Tuning an antibody against replication factor A protein 3

The target is replication factor A protein 3 from Lipomycetaceae.

Target sequence: MNADGICPRVNAQYLKPYTESVVRLIGRVTQVNGDTAILDAAGSVTVHSTRDLVFTEGQIFEITGRVNADLSVKALDGINHGSDGNMDNVNKMVELVQRHKAFYYNI

Starting antibody Fv, with heavy chain (HC) and light chain (LC) each numbered sequentially: VH: EVQLVESGGGVVQPGRSLRLSCAASGFNSDDYGMHWVRQAPGKGPEWVAVIIYLIGFKHSADSVKGRFTISRDNSFNTLYLQMNSLGPEDTAVYYCAREGDPEDPYNPWLSFGFWGQGTLVTVSS VL: QSVLTQPPSVSGAPGQRVTISCTGSSSLNLALVDVHWYQQLPGRAPKLLIFDDNKRPSGVPDRFSGSKSGTSASLAITGLQTEDEAYYYCQSFDNSLTALVFGGGTKVTVL

Here is the predicted structure of the unmutated complex.
């Protein structure tokens, strides 16, 4: 998190620089397997939960979680945004923020 | 075809204001980092400001901070540079530039793949 | 003074190789950032020549090449031609200024 308490917004293409960091991931659930789900966020991301976070296939979730070495994400919190969302626009915004992170996060 | 056309340059006295325009065509400027870059006579280019409309981001160089404001008009795909409190050090050709498209590996971000022809601003008494 | 330092001029005969260096100030380590290069013909806007240290946009001849070693970047022109007579600029991002920065430029003269 930065000084404002904001986690970097990521998708599948931008996980590796944030290994062991807490990030914000927004994606659509494509598969649910017990306490694990696959989210589509410009690529597939495996999300693990040890909380009572219930994933529902077809729903867009916003996950605050830690990036593991294998590029899976351990969820710390999640928000279900429903099924009516434009993932193309979300992924475009992630791309723009990540491409300009030097301006945006001063890093 | 991507085109950038600057206008609004001219001769002004020190302390005055001027607004530059950049008409963009062939692409939606909301989706790209759009920049102003200036070049004083006999000198290298100097980055001035960026706007990334889709994410609500603006930033400007320290040399113009507080005096220059970059903005955009959604209706006309047009960028502006409002330049206040102009001095002789602001004399330059001002270019509008677009950074790379993430879908085009030959025109990457934070480099300037597309430039307009420039508009000359001269600040003199 | 420019944050990125380039020699003011270099020259060569047709067919020869010339190189242009670009080095950062003490606050700008080029090993940590991407370097881009531009060609500017007289009376024209700059044109992107090399991006991300060593990549060429479509339409740029392969006799133009970029490289980076340690904290220094270099543009090489092989098979020098009369139309290569122009100014050349390096460009990068300076974290300490939170700004994009250009070198002062190098005039290439073809003898």
């Amino acid at each position: 998190m930065n000084a404002d308490g904001i986690c970097p917004r990521v998708n599948a293409q931008y996980l590796k620089p944030y290994t062991e960091s807490v990030v914000r991931l927004i994606g659509r659930v494509t598969q649910v397997n017990g306490d694990t789900a696959i989210l589509d966020a410009a690529g597939s991301v495996t999300v693990h939960s040890t909380r009572d976070l219930v994933f529902t296939e077809g729903q867009i979730f916003e996950i605050t979680g830690r990036v593991n070495a294998d590029l899976s994400v351990k969820a710390l919190d999640g928000i279900n945004h429903g099924s009516d969302g434009n993932m193309d626009n979300v992924n475009k915004m992630v791309e723009l923020v990540q491409r300009h992170k030097a301006f945006y996060y001063n890093i | 075809e991507v085109q950038l056309v600057e206008s609004g340059g001219g001769v002004v006295q020190p302390g005055r204001s001027l607004r530059l325009s950049c008409a963009a065509s062939g692409f939606n400027s909301d989706d790209y980092g759009m920049h102003w870059v200036r070049q004083a006579p006999g000198k290298g280019p100097e980055w001035v400001a960026v706007i990334i409309y889709l994410i609500g981001f603006k930033h400007s160089a320290d040399s113009v901070k507080g005096r220059f404001t970059i903005s955009r008009d959604n209706s006309f795909n047009t960028l502006y540079l409002q330049m206040n409190s102009l001095g002789p050090e602001d004399t330059a050709v001002y270019y509008c530039a677009r950074e790379g498209d993430p879908e085009d590996p030959y025109n990457p971000w934070l480099s300037f793949g597309f430039w307009g022809q420039g508009t000359l601003v001269t600040v003199s008494s | 003074q420019s944050v990125l330092t380039q020699p003011p001029s270099v020259s060569g005969a047709p067919g020869q190789r010339v190189t242009i260096s670009c080095t950062g100030s003490s606050s700008l380590n080029l090993a940590l950032v991407d370097v881009h290069w531009y060609q500017q013909l007289p009376g024209r806007a700059p044109k992107l020549l090399i991006f991300d240290d060593n990549k060429r946009p479509s339409g740029v001849p392969d006799r133009f090449s970029g490289s980076k070693s340690g904290t220094s970047a270099s543009l090489a022109i092989t098979g020098l031609q009369t139309e290569d007579e122009a100014y050349y600029y390096c460009q990068s991002f300076d974290n300490s200024l939170t700004a994009l920065v250009f070198g002062g430029g190098t005039k290439v003269t073809v003898l």

Every structure and effect described here comes from a prediction model, and none has been measured in a binding experiment.

The first variant, HC P102H, outperforms the starting design in silico. HC Pro102, in CDR-H3, rests against the target's Glu95, whereas the histidine that replaces it makes no lasting contact with the target. The contacts therefore don't explain the gain. Proline restricts the backbone, so removing it may let the loop settle into a more suitable shape. This variant becomes the parent, the design on which further substitutions are made and against which they are judged.

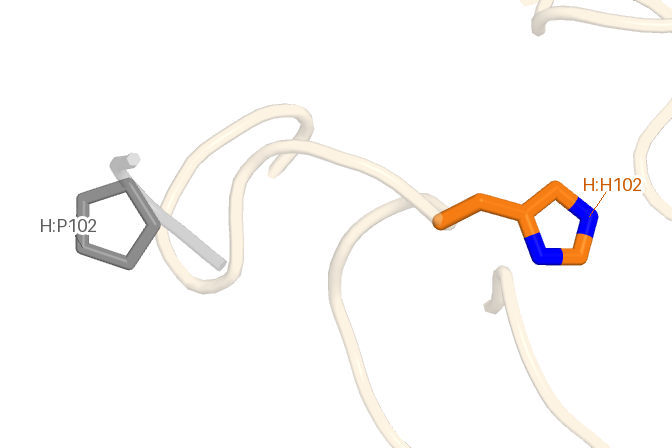
HC P102H, with the old binder overlaid on the new pose and no target residue near enough to draw; close-ups show old side chains in gray, new ones in orange and target residues in blue. In every panel, a dashed line is a polar contact in that particular model; some don't hold up in repeat predictions, and the text doesn't count them.

HC L54R is predicted to diminish binding sharply. In the parent, HC Leu54 of CDR-H2 lies against Lys92, Met93 and Leu96 on a target helix. With arginine there, the model cannot place the antibody reliably. A plausible reading is that leucine suits the greasy methionine and leucine, while arginine brings a positive charge onto that surface, right beside a lysine. The leucine stays.

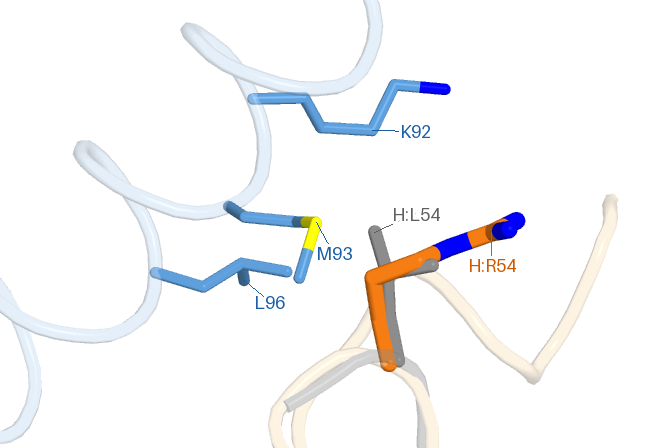
HC L54R overlaid on the parent's pose, with target Lys92, Met93 and Leu96.

Combining HC G33T, I52M and Y106R with LC F93D gives a variant that underperforms badly in silico. In the parent, HC Gly33 just grazes target His100, and HC Ile52 sits against target Leu96 and His100. HC Tyr106 touches target Glu95 and makes a backbone hydrogen bond to target Arg99, while LC Phe93 covers target Ala102 and Phe103. The variant has no dependable binding geometry. Putting aspartate against a nonpolar patch looks costly, as does putting arginine near another arginine, but the blame cannot be assigned to any one substitution. None is kept.

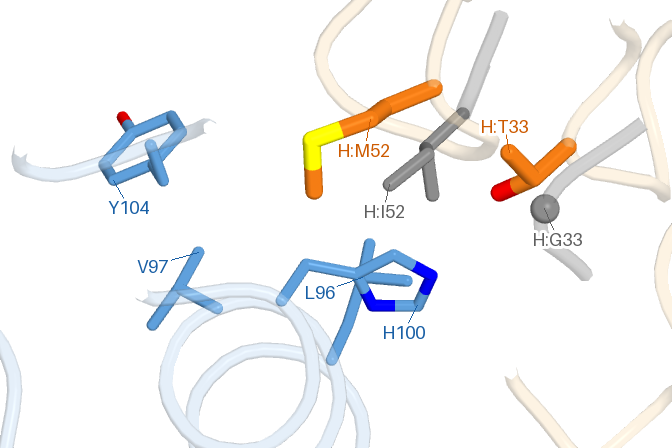
HC I52M and G33T, with target Leu96, Val97, His100 and Tyr104.

The set HC I52K, L54V, W109F and L110R is expected to hurt a great deal. It alters both the CDR-H2 residues that meet target Leu96 and a stretch of CDR-H3, where HC Trp109 leans on target Arg99 and His100 and HC Leu110 on target Phe103. Again the placement becomes uncertain. Two hydrophobic side chains turn positive near a helix that already carries lysine and arginine, and two others shrink, so charge and lost packing could both contribute. The parent is unchanged.

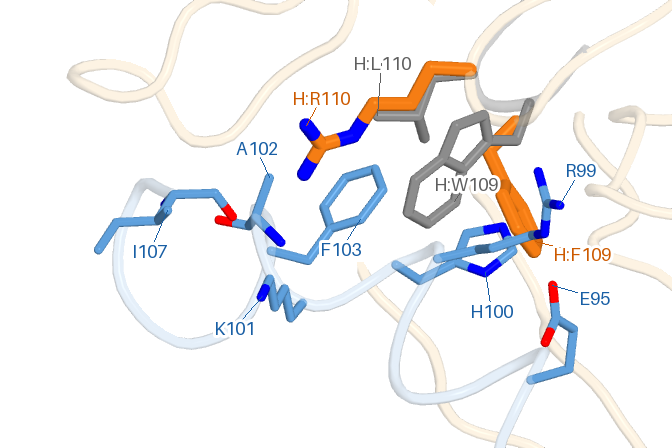
HC L110R and W109F overlaid on the parent's pose, with target residues including Arg99, His100 and Phe103.

On its own, HC I52F underperforms the parent in silico. The isoleucine fits against target Leu96 and His100, and the phenylalanine version yields no trustworthy pose in which to look for replacement contacts. Both side chains are hydrophobic, which suggests a problem of shape: a broad, rigid ring may not fit where the branched chain does.

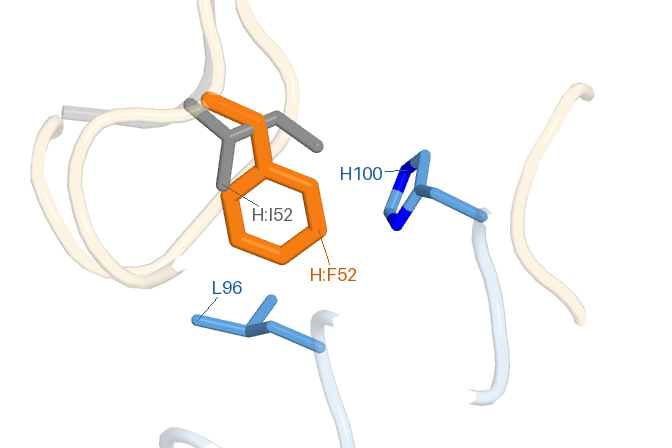
HC I52F overlaid on the parent's pose, with target Leu96 and His100.

Going smaller at the same position, HC I52V is predicted to diminish binding too. Valine keeps isoleucine's branching and lacks just one carbon, yet the model is no longer sure how the antibody docks. The shorter chain may not reach target Leu96 and His100 as well. With both a larger and a smaller hydrophobic residue faring worse, this spot appears to need a close fit, and HC Ile52 is retained.

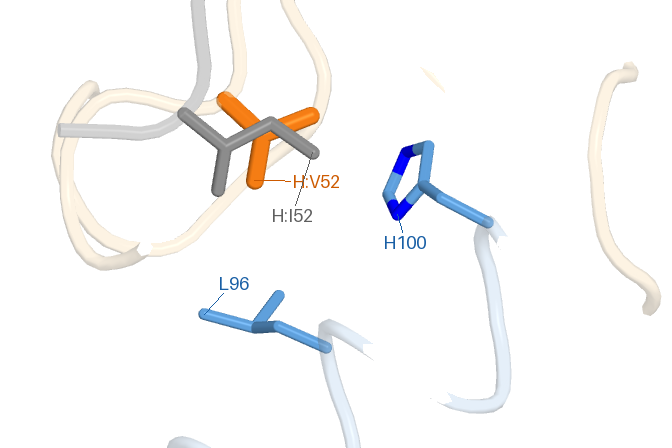
HC I52V, with target Leu96 and His100.

A large drop in predicted binding follows HC E99I. At the base of CDR-H3, HC Glu99 both touches target His100 and forms a hydrogen bond with it. Isoleucine has no side-chain atom capable of that bond, and the variant finds no convincing pose. The likely lesson is that the histidine needs a polar partner here, even though a hydrophobic residue serves it well from CDR-H2. The glutamate remains.

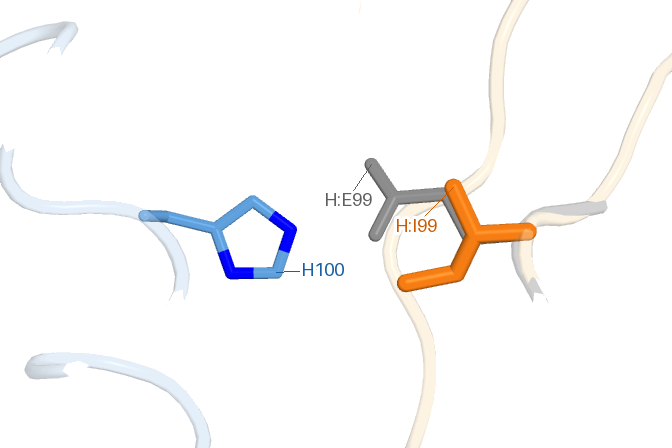
HC E99I overlaid on the parent's pose, with target His100.

LC F93Y falls far short of the parent in silico. LC Phe93, in CDR-L3, presses on target Ala102 and Phe103, and adding a single hydroxyl to its ring leaves the complex poorly defined. That hydroxyl may be crowded, or buried without a hydrogen-bonding partner. A substitution that looks conservative in sequence can be drastic in a nonpolar setting, and this one is dropped.

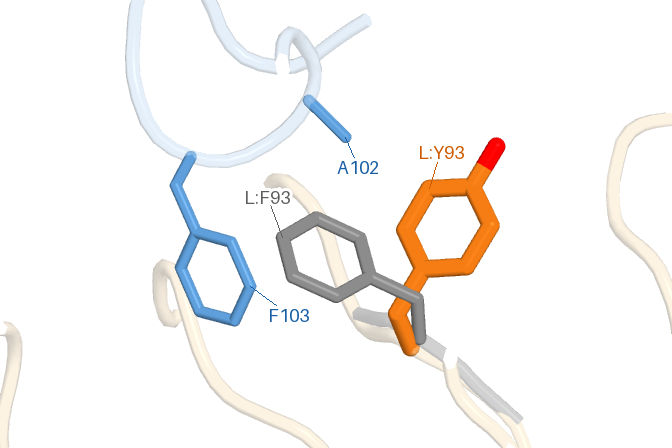
LC F93Y overlaid on the parent's pose, with target Ala102 and Phe103.

HC V50I is predicted to boost binding substantially. This CDR-H2 position contacts target Phe103 both before and after, and the extra carbon probably fills the space around the ring more snugly. New contacts also appear in CDR-H3. HC Asp104 makes a backbone hydrogen bond to target Arg99, HC Pro105 makes one to target Tyr14, and HC Tyr106 settles against target Pro17. A small change at the helix thus seems to help the antibody engage a separate loop near the target's N-terminus. This variant, carrying P102H and V50I, is the new parent.

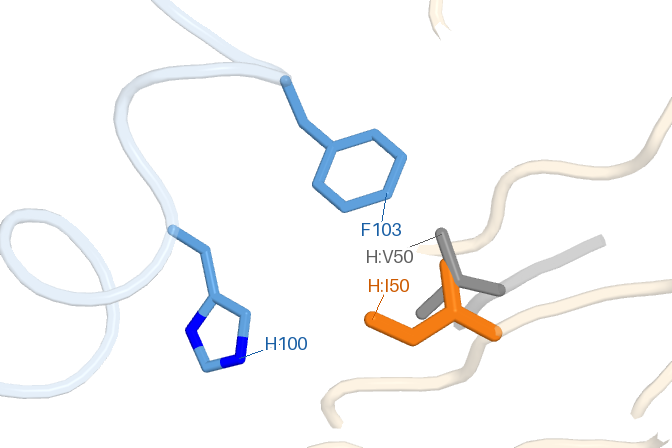
HC V50I, with target His100 and Phe103.

Together, HC I50N and Y106F with LC F93Y and L100I are expected to hurt severely. In the parent, HC Ile50, LC Phe93 and LC Leu100 all touch target Phe103, and HC Tyr106 lies on target Tyr14 and Pro17. No reliable pose emerges for the variant. LC F93Y was already damaging alone and might account for the result, though a polar asparagine beside the target's phenyl ring is also suspect. The other two substitutions cannot be judged from this mixture, and all four are discarded.

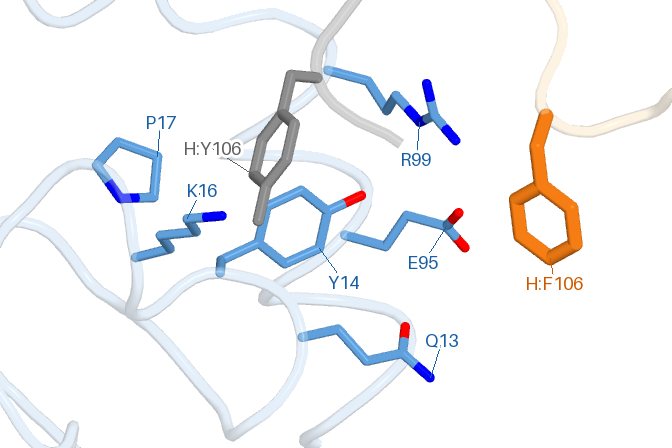
HC Y106F overlaid on the parent's pose, with target residues including Tyr14 and Pro17.

The variant with HC I52F, I55Y, E99N and Y106A also underperforms by a wide margin in silico. It alters both HC Ile52 and HC Glu99, partners of target His100, and removes the ring that rests on target Tyr14 and Pro17. It also puts a bulky tyrosine in place of HC Ile55, which nestles among target Met93, Leu96, Val97 and Tyr104. The docking is too uncertain to show new contacts. I52F hurt by itself, but the share due to the others is unknown, and the parent stands.

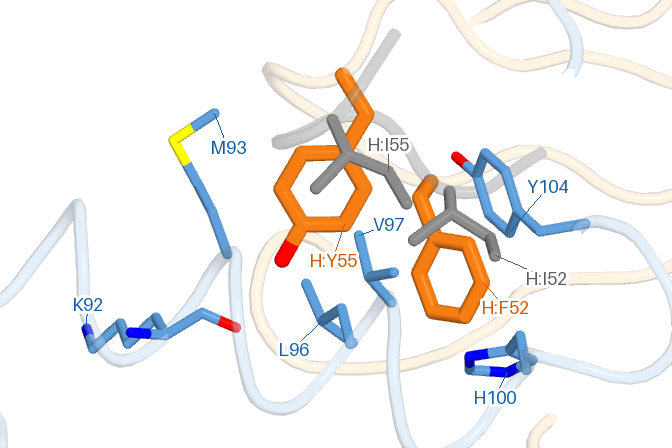
HC I55Y and I52F overlaid on the parent's pose, with target residues including Met93, Leu96, Val97, His100 and Tyr104.

Restoring the original proline with HC H102P is predicted to diminish binding. HC His102 only brushes target Arg99 in this parent, and proline makes no persistent contact, so little changes at the position itself. Further along the loop, however, the backbone hydrogen bonds from HC Asp104 to target Arg99 and from HC Pro105 to target Tyr14 disappear, as does the contact between HC Tyr106 and target Pro17. These are the contacts that arrived with V50I. They seem to depend on position 102 as well, which fits the idea that it acts through loop shape. The histidine stays.

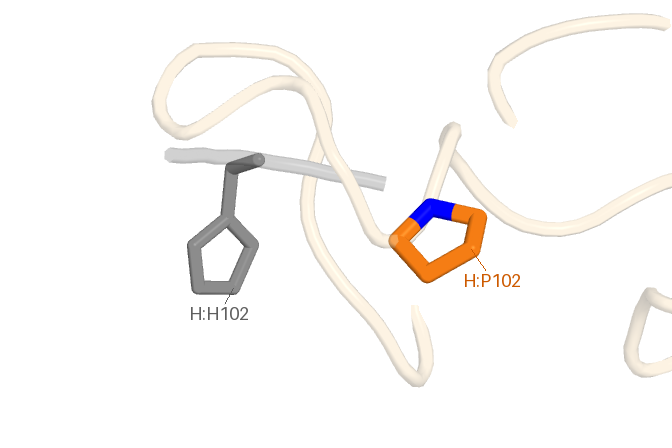
HC H102P, with the old binder overlaid on the new pose and no target residue near enough to draw.

HC G100N, N107S and L110V, combined with LC D34Y, outperform the parent in silico. Neither HC position 100 nor LC position 34 holds a steady contact with the target, before or after. HC Asn107 had a backbone hydrogen bond to target Arg99, which the serine merely skims. HC Leu110 lay against target Phe103, whereas the valine only lightly touches target Arg99 and His100.

The gains lie elsewhere: HC Phe57 and His59 now reach the target's last residue, Ile107, and HC His102 rests properly against target Arg99. In exchange, HC Asp104 and Trp109 lose their backbone hydrogen bonds to target Arg99, and the tryptophan leaves target Glu95. The interface appears to resettle, with added packing outweighing the lost bonds, though no single substitution can be credited. All four pass into the new parent.

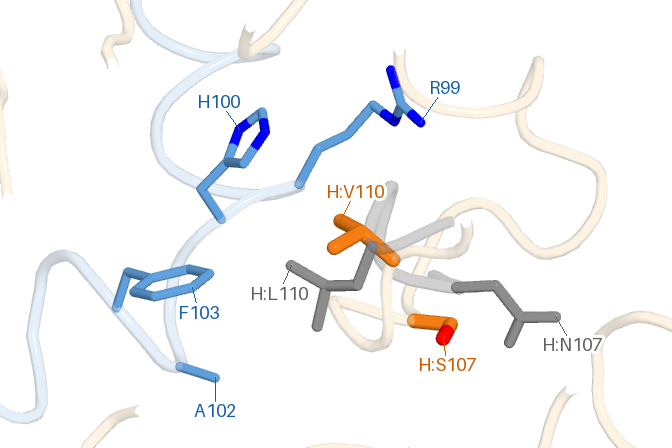
HC L110V and N107S, with target Arg99, His100, Ala102 and Phe103.

HC F57L is expected to hurt. The phenylalanine in CDR-H2 spans target Phe103, Tyr104 and Ile107, while leucine keeps the aromatic partners but misses the isoleucine. HC His59 and LC Thr98 also lose target Ile107, which instead meets HC Pro108 and Trp109. The larger ring may help hold the target's tail in a favorable place, and the new CDR-H3 contacts apparently don't compensate. The phenylalanine is kept.

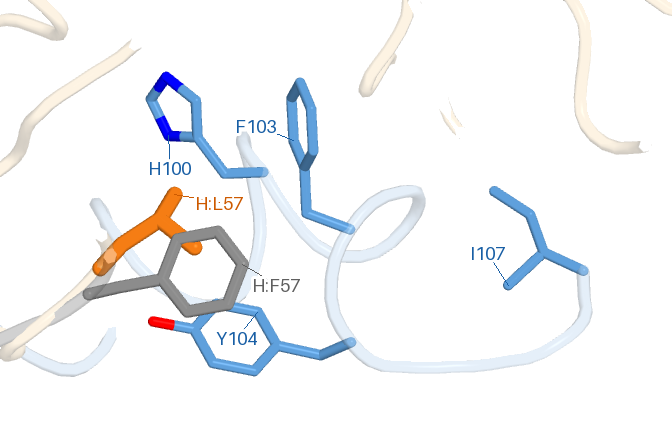
HC F57L, with target His100, Phe103, Tyr104 and Ile107.

The best design overall carries HC V50I, G100N, P102H, N107S and L110V, plus LC D34Y. It far outperforms the starting antibody in silico, and its interface is modelled with confidence.

Final sequence: VH: EVQLVESGGGVVQPGRSLRLSCAASGFNSDDYGMHWVRQAPGKGPEWVAIIIYLIGFKHSADSVKGRFTISRDNSFNTLYLQMNSLGPEDTAVYYCARENDHEDPYSPWVSFGFWGQGTLVTVSS VL: QSVLTQPPSVSGAPGQRVTISCTGSSSLNLALVYVHWYQQLPGRAPKLLIFDDNKRPSGVPDRFSGSKSGTSASLAITGLQTEDEAYYYCQSFDNSLTALVFGGGTKVTVL

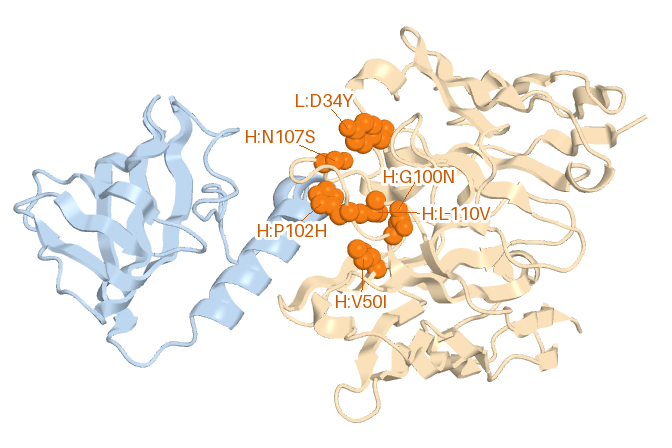
The whole final complex, with the target in pale blue, the antibody in pale orange and side chains that differ from the start as orange spheres.

The predictions favor a binder that covers the target's C-terminal helix with closely fitted nonpolar side chains. Target Phe103 is the hub, surrounded by HC Trp47, Ile50, Phe57 and His59 and LC Phe93, Thr98 and Leu100. Here isoleucine is preferred to valine at HC 50, phenylalanine to leucine at HC 57, and phenylalanine to tyrosine at LC 93. The target's Met93, Leu96 and Val97 patch suits the aliphatic HC Ile52, Leu54 and Ile55. Polar partners belong at specific points: HC Glu99 hydrogen bonds to target His100, HC Asp31 forms a salt bridge with target Lys92, and LC Asn95 hydrogen bonds to target Asn106.

Around that core, the better predicted designs have histidine rather than proline at HC 102, bring HC Tyr106 onto target Tyr14 and Pro17, and gather nonpolar contacts around target Ile107. The predictions argue against positive charge at HC 54, a larger or smaller side chain at HC 52, a nonpolar replacement for HC Glu99, and added polarity beside target Phe103.